Notes on a nanobody against a Chitinophaga protease inhibitor I42 family protein

The most distinctive residue of this site is an aspartate in a loop of the target. It holds a negative charge within reach of the same binder loop that touches an oily strand, so a side chain here must suit both grease and charge. The target is a Protease inhibitor I42 family protein from Chitinophaga, and the binder is a nanobody, numbered sequentially along the chain shown.

Target sequence: MDTIVKTIKTGSSVPVILPGMGTAGFQWFHSTENGHCIEIKPYDYTQDSIVRDAGTSNDEVFMITGVLPGHARVTFEQRRVWEKDGQIINTQTFDITVTQ
Starting binder sequence: QVQLVESGGGLVQAGGSLRLSCGASGTDGIVFLMGWYRQASGKQRELVASIFYTGSTNYADSVKGRFTISRDNAKNTVYLQMNSLKPEDTAVYYCKATIAEGPGVYAYWGQGTQVTVSS

Folding the sequences together gives this model.
Amino acid sequence: MDTIVKTIKTGSSVPVILPGMGTAGFQWFHSTENGHCIEIKPYDYTQDSIVRDAGTSNDEVFMITGVLPGHARVTFEQRRVWEKDGQIINTQTFDITVTQ
Amino acid sequence: QVQLVESGGGLVQAGGSLRLSCGASGTDGIVFLMGWYRQASGKQRELVASIFYTGSTNYADSVKGRFTISRDNAKNTVYLQMNSLKPEDTAVYYCKATIAEGPGVYAYWGQGTQVTVSS
């Protein structure tokens, strides 16, 4: 999968929107290299009155915010919640440059 | 500035159908969630249906099988097809859009459109 390249200013955010497979027990997990320049927060759908439903898979949305100038790499991997070393079925990588 | 413009409400007999539309304009952000909520007189606003950017949907139990939500991401527009309408579906229906823009995530509401189902 190609790496997505983003440039953001300190204080600005970029959304990461990933297709969910929660009904099959899959979730997106993330890791960062040089992550001191960014903050990553998942979006919480409870404010939209959306509850988890066995018949649906919600999108997983993560907000990446620039906090200091620098460069970071974020890797998102989709795997089963109960299998920390389980099979990764999808990967998406972001190279983030944070500018002043 | 973001504006949500709703249309399609009205008066209909029980068993009838209506189609609501709501377009979001005035944003360069990503509208990652759109939905319809309703508020009947004297009651709290409740979720009717929502649709994610990728097309997955949620429905209130009371409307499953009767209502269908869809969206056109290119137009930032959400639709609600309401079939087999019942008097208990009478409410003001509100469009909501959740948009990732600039430093954060913001929710925007339409002004609402009245749906009245007569027996």
């Amino acid at each position: 999968m190609d790496t997505i390249v983003k440039t953001i200013k300190t204080g600005s955010s970029v959304p990461v929107i990933l297709p969910g497979m929660g009904t099959a027990g899959f979730q997106w997990f993330h890791s960062t290299e040089n992550g001191h320049c960014i903050e990553i927060k998942p979006y919480d759908y409870t404010q939209d009155s959306i509850v988890r439903d066995a018949g649906t898979s919600n999108d997983e949305v993560f907000m990446i915010t620039g906090v200091l100038p620098g460069h970071a790499r974020v890797t998102f991997e989709q795997r089963r919640v109960w299998e920390k070393d389980g099979q990764i079925i999808n990967t998406q990588t972001f190279d983030i440059t944070v500018t002043q | 500035q973001v504006q949500l413009v709703e249309s399609g409400g009205g008066l209909v007999q029980a068993g009838g159908s209506l189609r609501l539309s709501c377009g979001a304009s005035g944003t360069d952000g990503i509208v990652f969630l759109m939905g319809w909520y309703r508020q009947a007189s004297g009651k709290q606003r409740e979720l009717v249906a929502s649709i994610f950017y990728t097309g997955s949907t949620n429905y209130a139990d009371s409307v499953k099988g009767r209502f269908t939500i869809s969206r056109d991401n290119a137009k930032n527009t959400v639709y609600l097809q309401m079939n087999s309408l019942k008097p208990e579906d009478t409410a003001v229906y509100y469009c909501k859009a959740t948009i990732a823009e600039g430093p954060g995530v913001y929710a925007y509401w339409g002004q609402g459109t009245q749906v009245t189902v007569s027996s």

The aspartate is target D59. Around it lie target strand residues P15, I17, L18, V61 and M63, the loop tyrosines Y43 and Y45, and a helix containing I50, D53 and A54, with D48 just before it. In the starting design, binder F32 and Y53 (CDR1 and CDR2) pack on target I17, binder F52 and T54 (CDR2) pack on target D59, and binder K96 (CDR3) forms a salt bridge with target D48. Nothing here was measured in a lab: the structures are computed, and each effect is called from how a structure prediction model scored the interface.

Step 1. The substitutions are F52K and T54H, both in CDR2. Binder F52 packs on target Y45, I50, N58 and D59; T54 packs on target P19 and D59 and hydrogen-bonds to D59. Were the binder to take on this pair, the predicted result would be a loss of binding, so the template stays as it was. K52 keeps only light contact with target T56, S57 and D59, while H54 shifts to target I17. Losing the broad aromatic contact of F52 may be part of the cost, but the two changes cannot be separated.

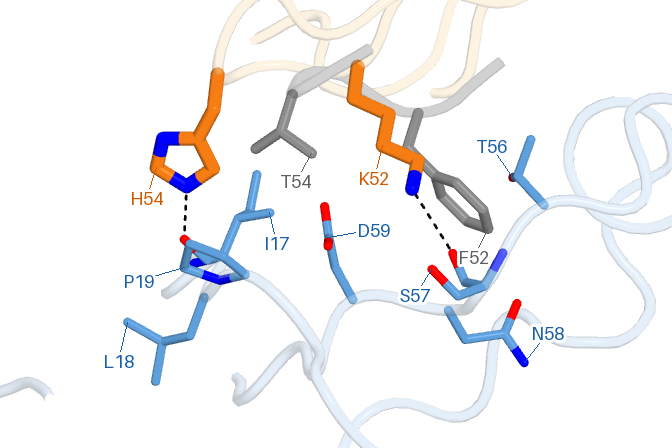
Close-up of F52K and T54H, with the old side chains in gray, the new ones in orange and target residues, including I17, P19 and D59, in blue. Only one of the repeated predictions is pictured each time, with dashes for its possible hydrogen bonds; some don't hold up in repeat predictions, and the text doesn't count them.

Step 2. The substitutions are S50L in CDR2 and G102N in CDR3. Binder S50 lightly touches target I50, and G102 lightly touches target S13. Introduce both and what you get is a predicted improvement in binding; L50 and N102 join the template. L50 now packs on target I50, and N102 packs on target S12 and hydrogen-bonds to the backbone of S13. Grease meeting grease and a polar side chain meeting serines would both fit the gain, though neither is tested alone.

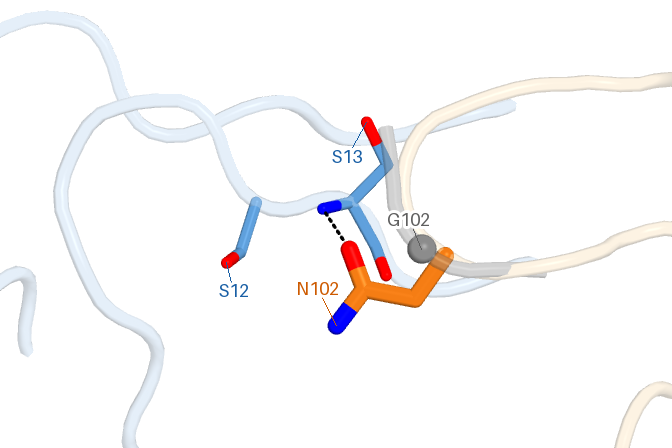
Close-up of G102N, with target residues S12 and S13.

Step 3. The substitution is F32W, in CDR1. Binder F32 packs on target I17, Y43 and V61. The predicted effect of F32W on binding is strongly negative, and F32 stays. The model cannot place the tryptophan dependably, so there are no new contacts to read. One inference is that the larger ring system does not fit the space that phenylalanine fills.

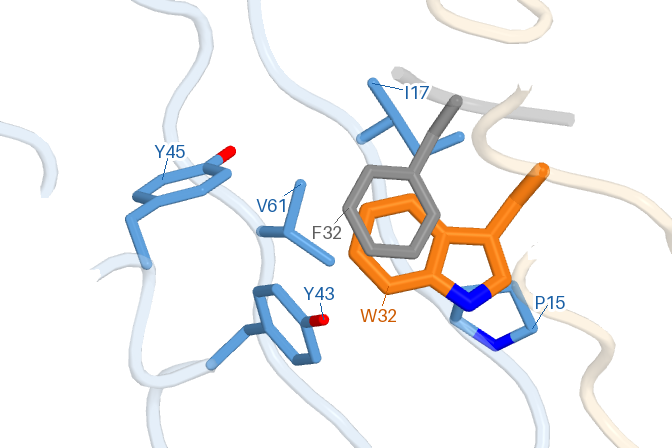
Close-up of F32W, with target residues P15, I17, Y43, Y45 and V61.

Step 4. The substitutions are F52H in CDR2 and G104A in CDR3. Binder F52 packs on target Y45, I50, N58 and D59, while G104 only grazes target M63. The double variant is thought to leave this binder far less able to bind the target, and the template is kept. Neither new side chain has a reliable modelled position. Histidine is smaller and more polar than phenylalanine, which may suit this partly greasy patch less well, but the share of G104A is unknown.

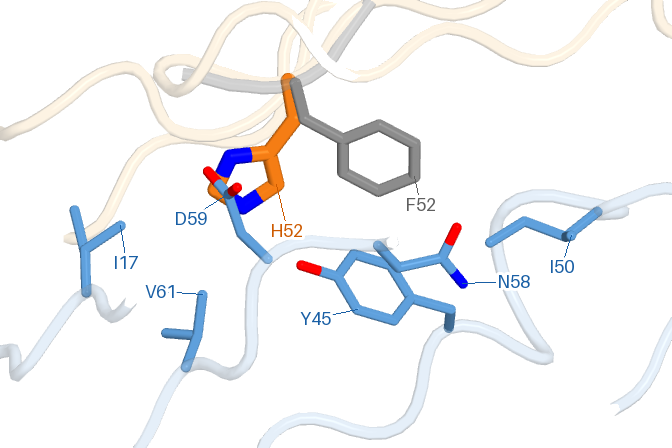
Close-up of F52H, the variant laid onto the earlier design's pose, with target residues including Y45, I50 and D59.

Step 5. The substitutions are I30V (CDR1), T54V (CDR2), N102K and V105M (both CDR3). Binder I30 packs on target P15 and I17; T54 packs on P19 and D59 and hydrogen-bonds to D59; N102 packs on S12 and bonds to the backbone of S13; V105 packs on Y43 and M63. Due to these four changes, the predicted interaction is severely undermined, and none is kept. The new contacts cannot be read with confidence. Valine at 54 cannot make the side-chain hydrogen bond that threonine can, one possible cost among several.

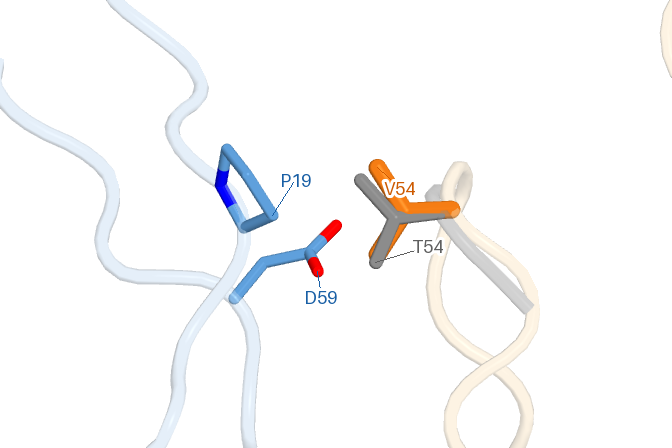
Close-up of T54V, the variant laid onto the earlier design's pose, with target residues P19 and D59.

Step 6. The substitution is Y59D, in CDR2. Binder Y59 makes only slight contact with target V51. For the Y59D variant, predicted affinity for the target relative to the template rises, and the aspartate is carried forward. It makes equally slight contact with target V51 and A54, and binder T98 loses its hydrogen bond to target D48. The contacts do not explain the gain.

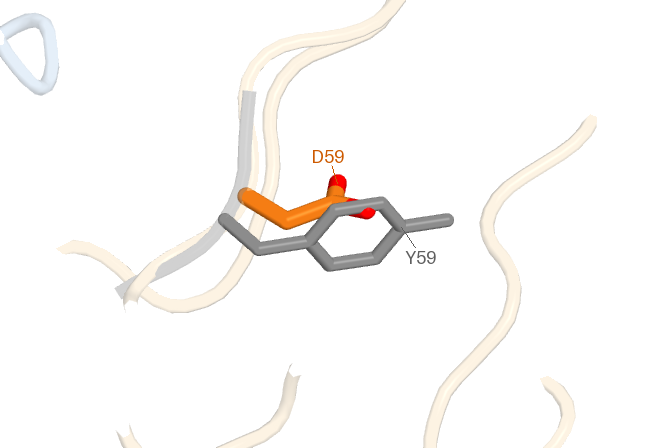
Close-up of Y59D, where no target residue is close enough to be drawn.

Step 7. The substitutions are F32L (CDR1) and Y53G, S56Q and T57Q (CDR2). Binder F32 packs on target I17, Y43 and V61; Y53 packs on I17, and its backbone bonds to D59; S56 bonds to the backbone of S57; the backbone of T57 bonds to T56. Were the binder to take on all four, the predicted result would be a heavy loss of binding, and the template does not change. No new side chain is placed convincingly. Leucine lacks the aromatic ring and glycine has no side chain to pack, so lost greasy surface is a plausible factor.

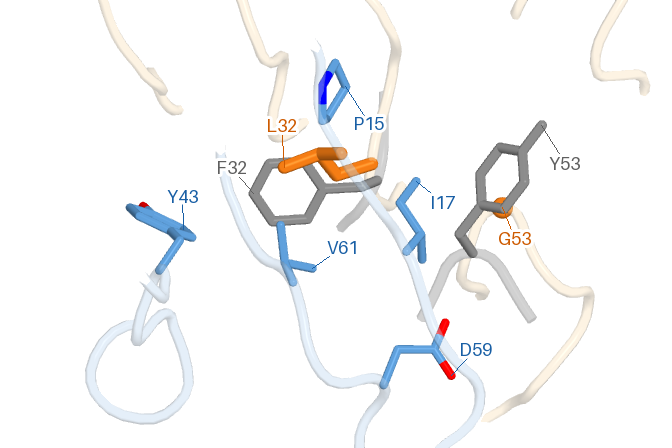
Close-up of F32L and Y53G, with target residues P15, I17, Y43, D59 and V61.

Step 8. The substitutions are Y53I and T54F in CDR2 and T98L in CDR3. Binder Y53 packs on target I17, with a backbone bond to D59; T54 packs on P19 and D59 and bonds to D59; T98 packs on Y43. Introduce the three and what you get is a predicted improvement in binding, so all are carried forward. F54 packs on target I17, L18, P19 and D59, while L98 reaches Y43, Y45 and D48. I53 keeps its backbone bond but no longer packs on I17. The added greasy surface at 54 and 98 probably helps, though the credit is shared.

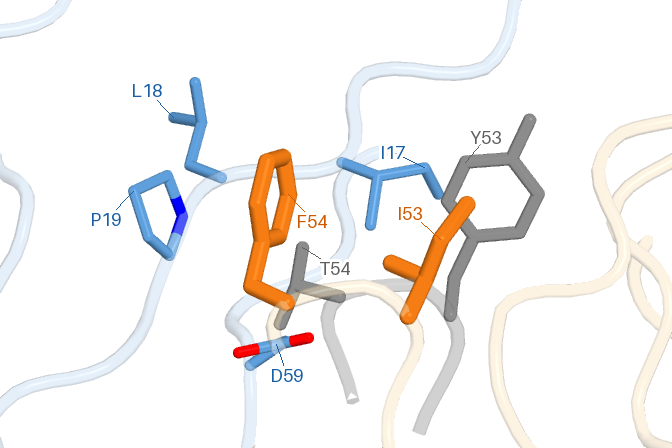
Close-up of T54F and Y53I, with target residues I17, L18, P19 and D59.

Step 9. The substitutions are F32L and L33F (CDR1) and F52W and S56P (CDR2). Binder F32 packs on target I17, Y43, Y45 and V61; L33 on I50; F52 on Y45, T56, N58 and D59; S56 bonds to the backbone of S57. The predicted effect of the set on binding is strongly negative, and the template holds. The modelled contacts are too uncertain to interpret. Proline at 56 cannot offer serine's side-chain hydrogen bond, but no single change can be blamed.

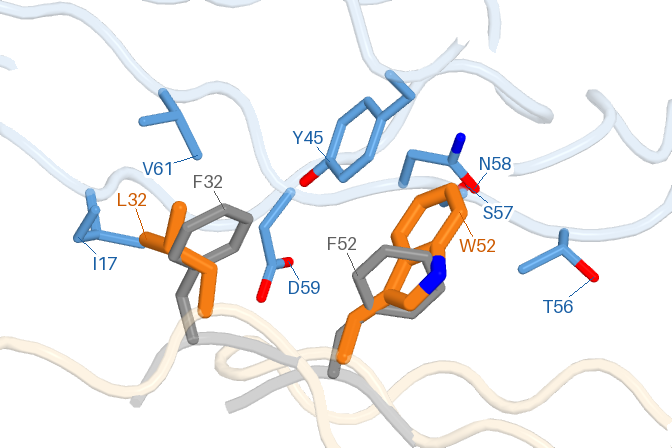
Close-up of F52W and F32L, the variant laid onto the earlier design's pose, with target residues including I17, Y45, D59 and V61.

Step 10. The substitution is A107P, in CDR3. Binder A107 lightly touches target D48. The A107P variant is thought to leave this binder about as able to bind the target, and alanine stays in the template. P107 packs more fully on target D48, but this small extra contact seems to bring little.

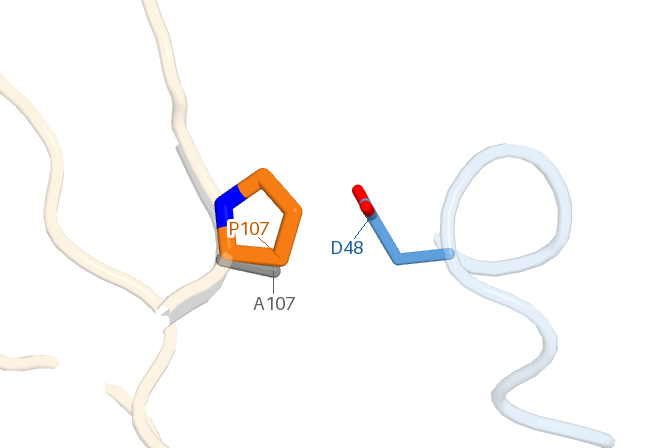
Close-up of A107P, with target residue D48.

Step 11. The substitutions are F32I (CDR1), F52L and N58R (CDR2) and G104L (CDR3). Binder F32 packs on target I17, Y43, Y45 and V61; F52 on Y45, T56, N58 and D59; N58 on D53 and T56; G104 grazes M63. Due to the four together, the predicted interaction is badly undermined, and the template remains. I32 keeps only target Y45 and V61, and L52 only N58 and D59. R58 gains a hydrogen bond to target N58 but leaves D53. Smaller, non-aromatic side chains at 32 and 52 cover less of the target, a likely part of the loss.

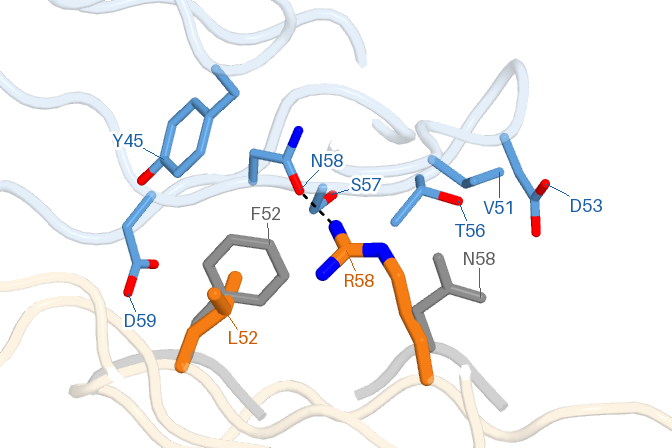
Close-up of N58R and F52L, with target residues including Y45, D53, T56, N58 and D59.

Step 12. The substitution is F52E, in CDR2. Binder F52 packs on target Y45, T56, N58 and D59. For the F52E variant, predicted affinity for the target relative to the template falls sharply, and F52 stays. E52 forms a salt bridge with target R52 and bonds to the backbone of D59, yet loses Y45 and T56. Its negative charge also sits close to that of target D59, and this repulsion may outweigh the salt bridge.

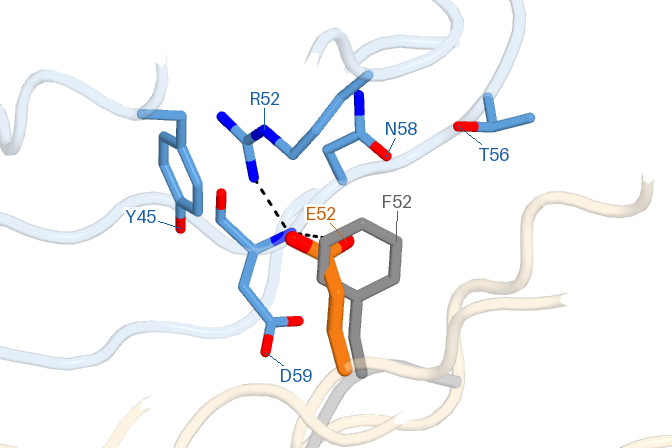
Close-up of F52E, with target residues Y45, R52, T56, N58 and D59.

Step 13. The substitutions are F54L (CDR2) and E101P and N102T (CDR3). Binder F54 packs on target I17, L18, P19 and D59; E101 grazes M63; N102 packs on S12 and bonds to the backbone of S13. Were the binder to take on all three, the predicted result would be a large loss of binding, and the template is unchanged. The new side chains have no trustworthy placement. Leucine is greasy but smaller than phenylalanine and has no ring, which may matter here.

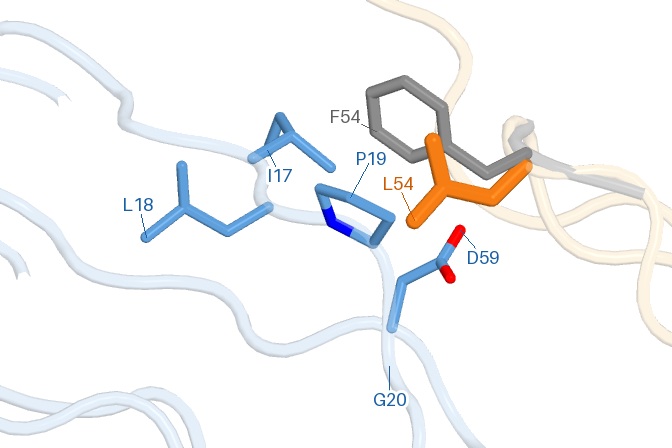
Close-up of F54L, the variant laid onto the earlier design's pose, with target residues I17, L18, P19, G20 and D59.

Step 14. The substitutions are L33N (CDR1), F54M and N58D (CDR2) and E101Q (CDR3). Binder L33 packs on target I50; F54 on I17, L18, P19 and D59; N58 on D53 and T56; E101 grazes M63. Introduce the four and what you get is a steep predicted decline in binding, so none is kept. The model gives no dependable contacts. A polar asparagine facing I50 and a negative charge near target D53 are both plausible faults.

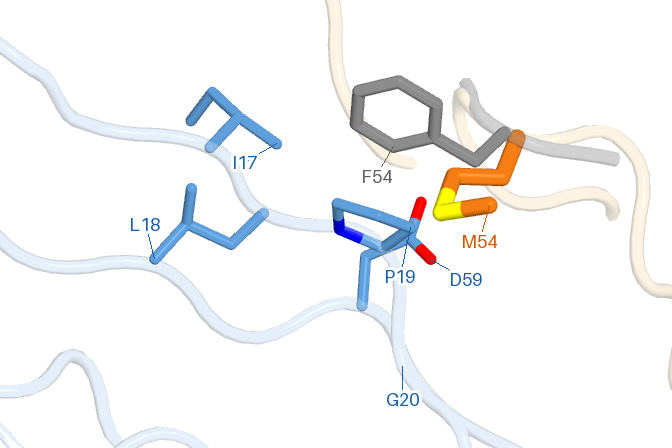
Close-up of F54M, the variant laid onto the earlier design's pose, with target residues I17, L18, P19, G20 and D59.

Step 15. The substitutions are F52S and N58K, both in CDR2. Binder F52 packs on target Y45, T56, N58 and D59; N58 packs on D53 and T56. The predicted effect of the pair on binding is roughly neutral, and the template keeps F52 and N58. S52 barely reaches target D59, K58 packs on A54, and binder Y37 gains a hydrogen bond to D53. These new contacts may offset the lost aromatic surface.

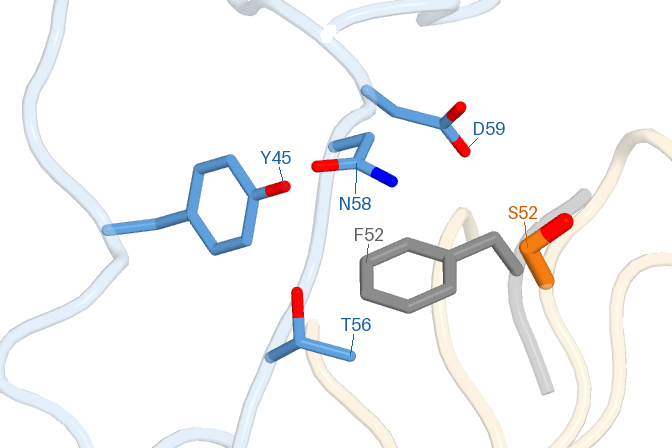
Close-up of F52S, with target residues Y45, T56, N58 and D59.

Step 16. The substitutions are L33F (CDR1), F52S and N58K (CDR2) and A107P (CDR3). Binder L33 packs on target I50; F52 on Y45, T56, N58 and D59; N58 on D53 and T56; A107 grazes D48. The combined variant is thought to leave this binder better able to bind the target, and all four enter the template. F33 packs on target I50 and A54, K58 on A54 and P107 on D48, while S52 has no steady contact. As the other changes looked neutral in steps 10 and 15, the larger greasy F33 may contribute, alone or in combination.

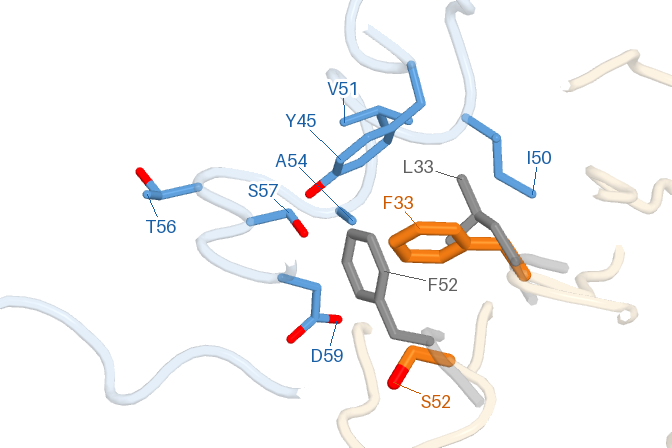
Close-up of L33F and F52S, with target residues including Y45, I50, A54 and D59.

Step 17. The substitutions are F32P (CDR1) and V105L (CDR3). Binder F32 packs on target I17, Y45, D59 and V61; V105 packs on Y43 and Y45, with a backbone bond to Y43. Due to the pair, the predicted interaction is severely undermined, and the template stands. Neither new side chain is confidently placed. Proline has no aromatic ring to replace that of F32, a likely cost, but the part played by V105L is unresolved.

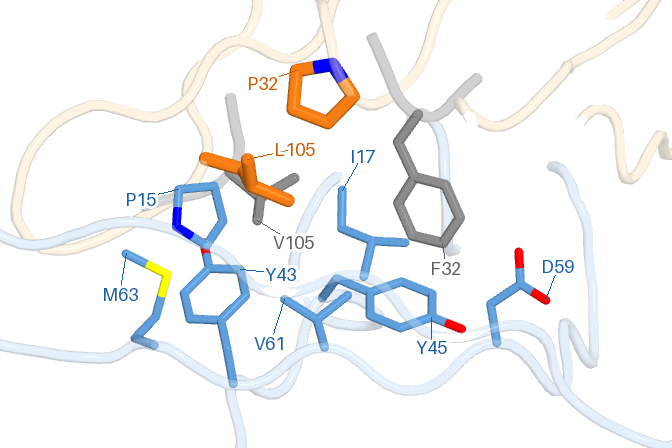
Close-up of V105L and F32P, with target residues including I17, Y43, Y45, D59 and V61.

The best design overall is therefore the one from step 16, predicted to bind far better than the start.

Final binder sequence: QVQLVESGGGLVQAGGSLRLSCGASGTDGIVFFMGWYRQASGKQRELVALISIFGSTKDADSVKGRFTISRDNAKNTVYLQMNSLKPEDTAVYYCKALIAENPGVYPYWGQGTQVTVSS

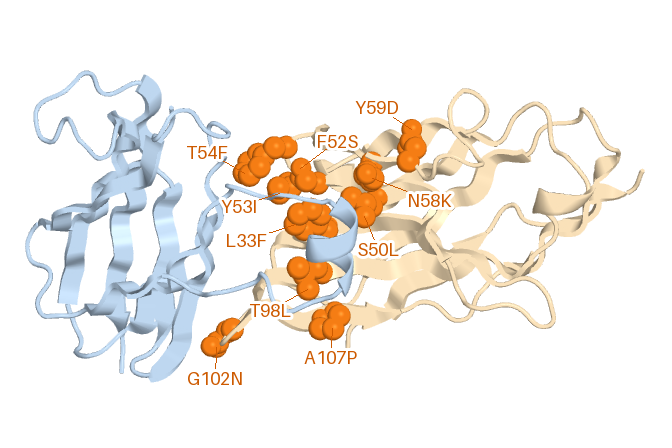
The whole final complex, target in pale blue and binder in pale orange, with the side chains that differ from the start as orange spheres.

What does this target want from a binder? The predictions favor phenylalanine at binder 32, against target I17, Y45, D59 and V61: tryptophan alone fails there, and leucine, isoleucine and proline appear only in losing sets. They also favor phenylalanine at 54, over target I17, L18, P19 and D59, though it arrived with other changes. Near the target helix, greasy side chains at 33, 50 and 98 suit I50 and its neighbors, again on shared evidence.

Polar and charged partners matter at the edges. Binder N102 suits target S12 and S13, and K96 pairs with the negative charge of D48 in the final model. Position 58 tolerates lysine in the right company, while the sets carrying arginine or aspartate there lose. Position 52 needs no aromatic ring once K58 is present, but glutamate there, close to target D59, is best avoided. Keeping V105 is the cautious choice, since methionine and leucine were tried only in losing combinations. The gain from aspartate at binder 59 remains unexplained, so it is better kept as an observation than taught as a rule.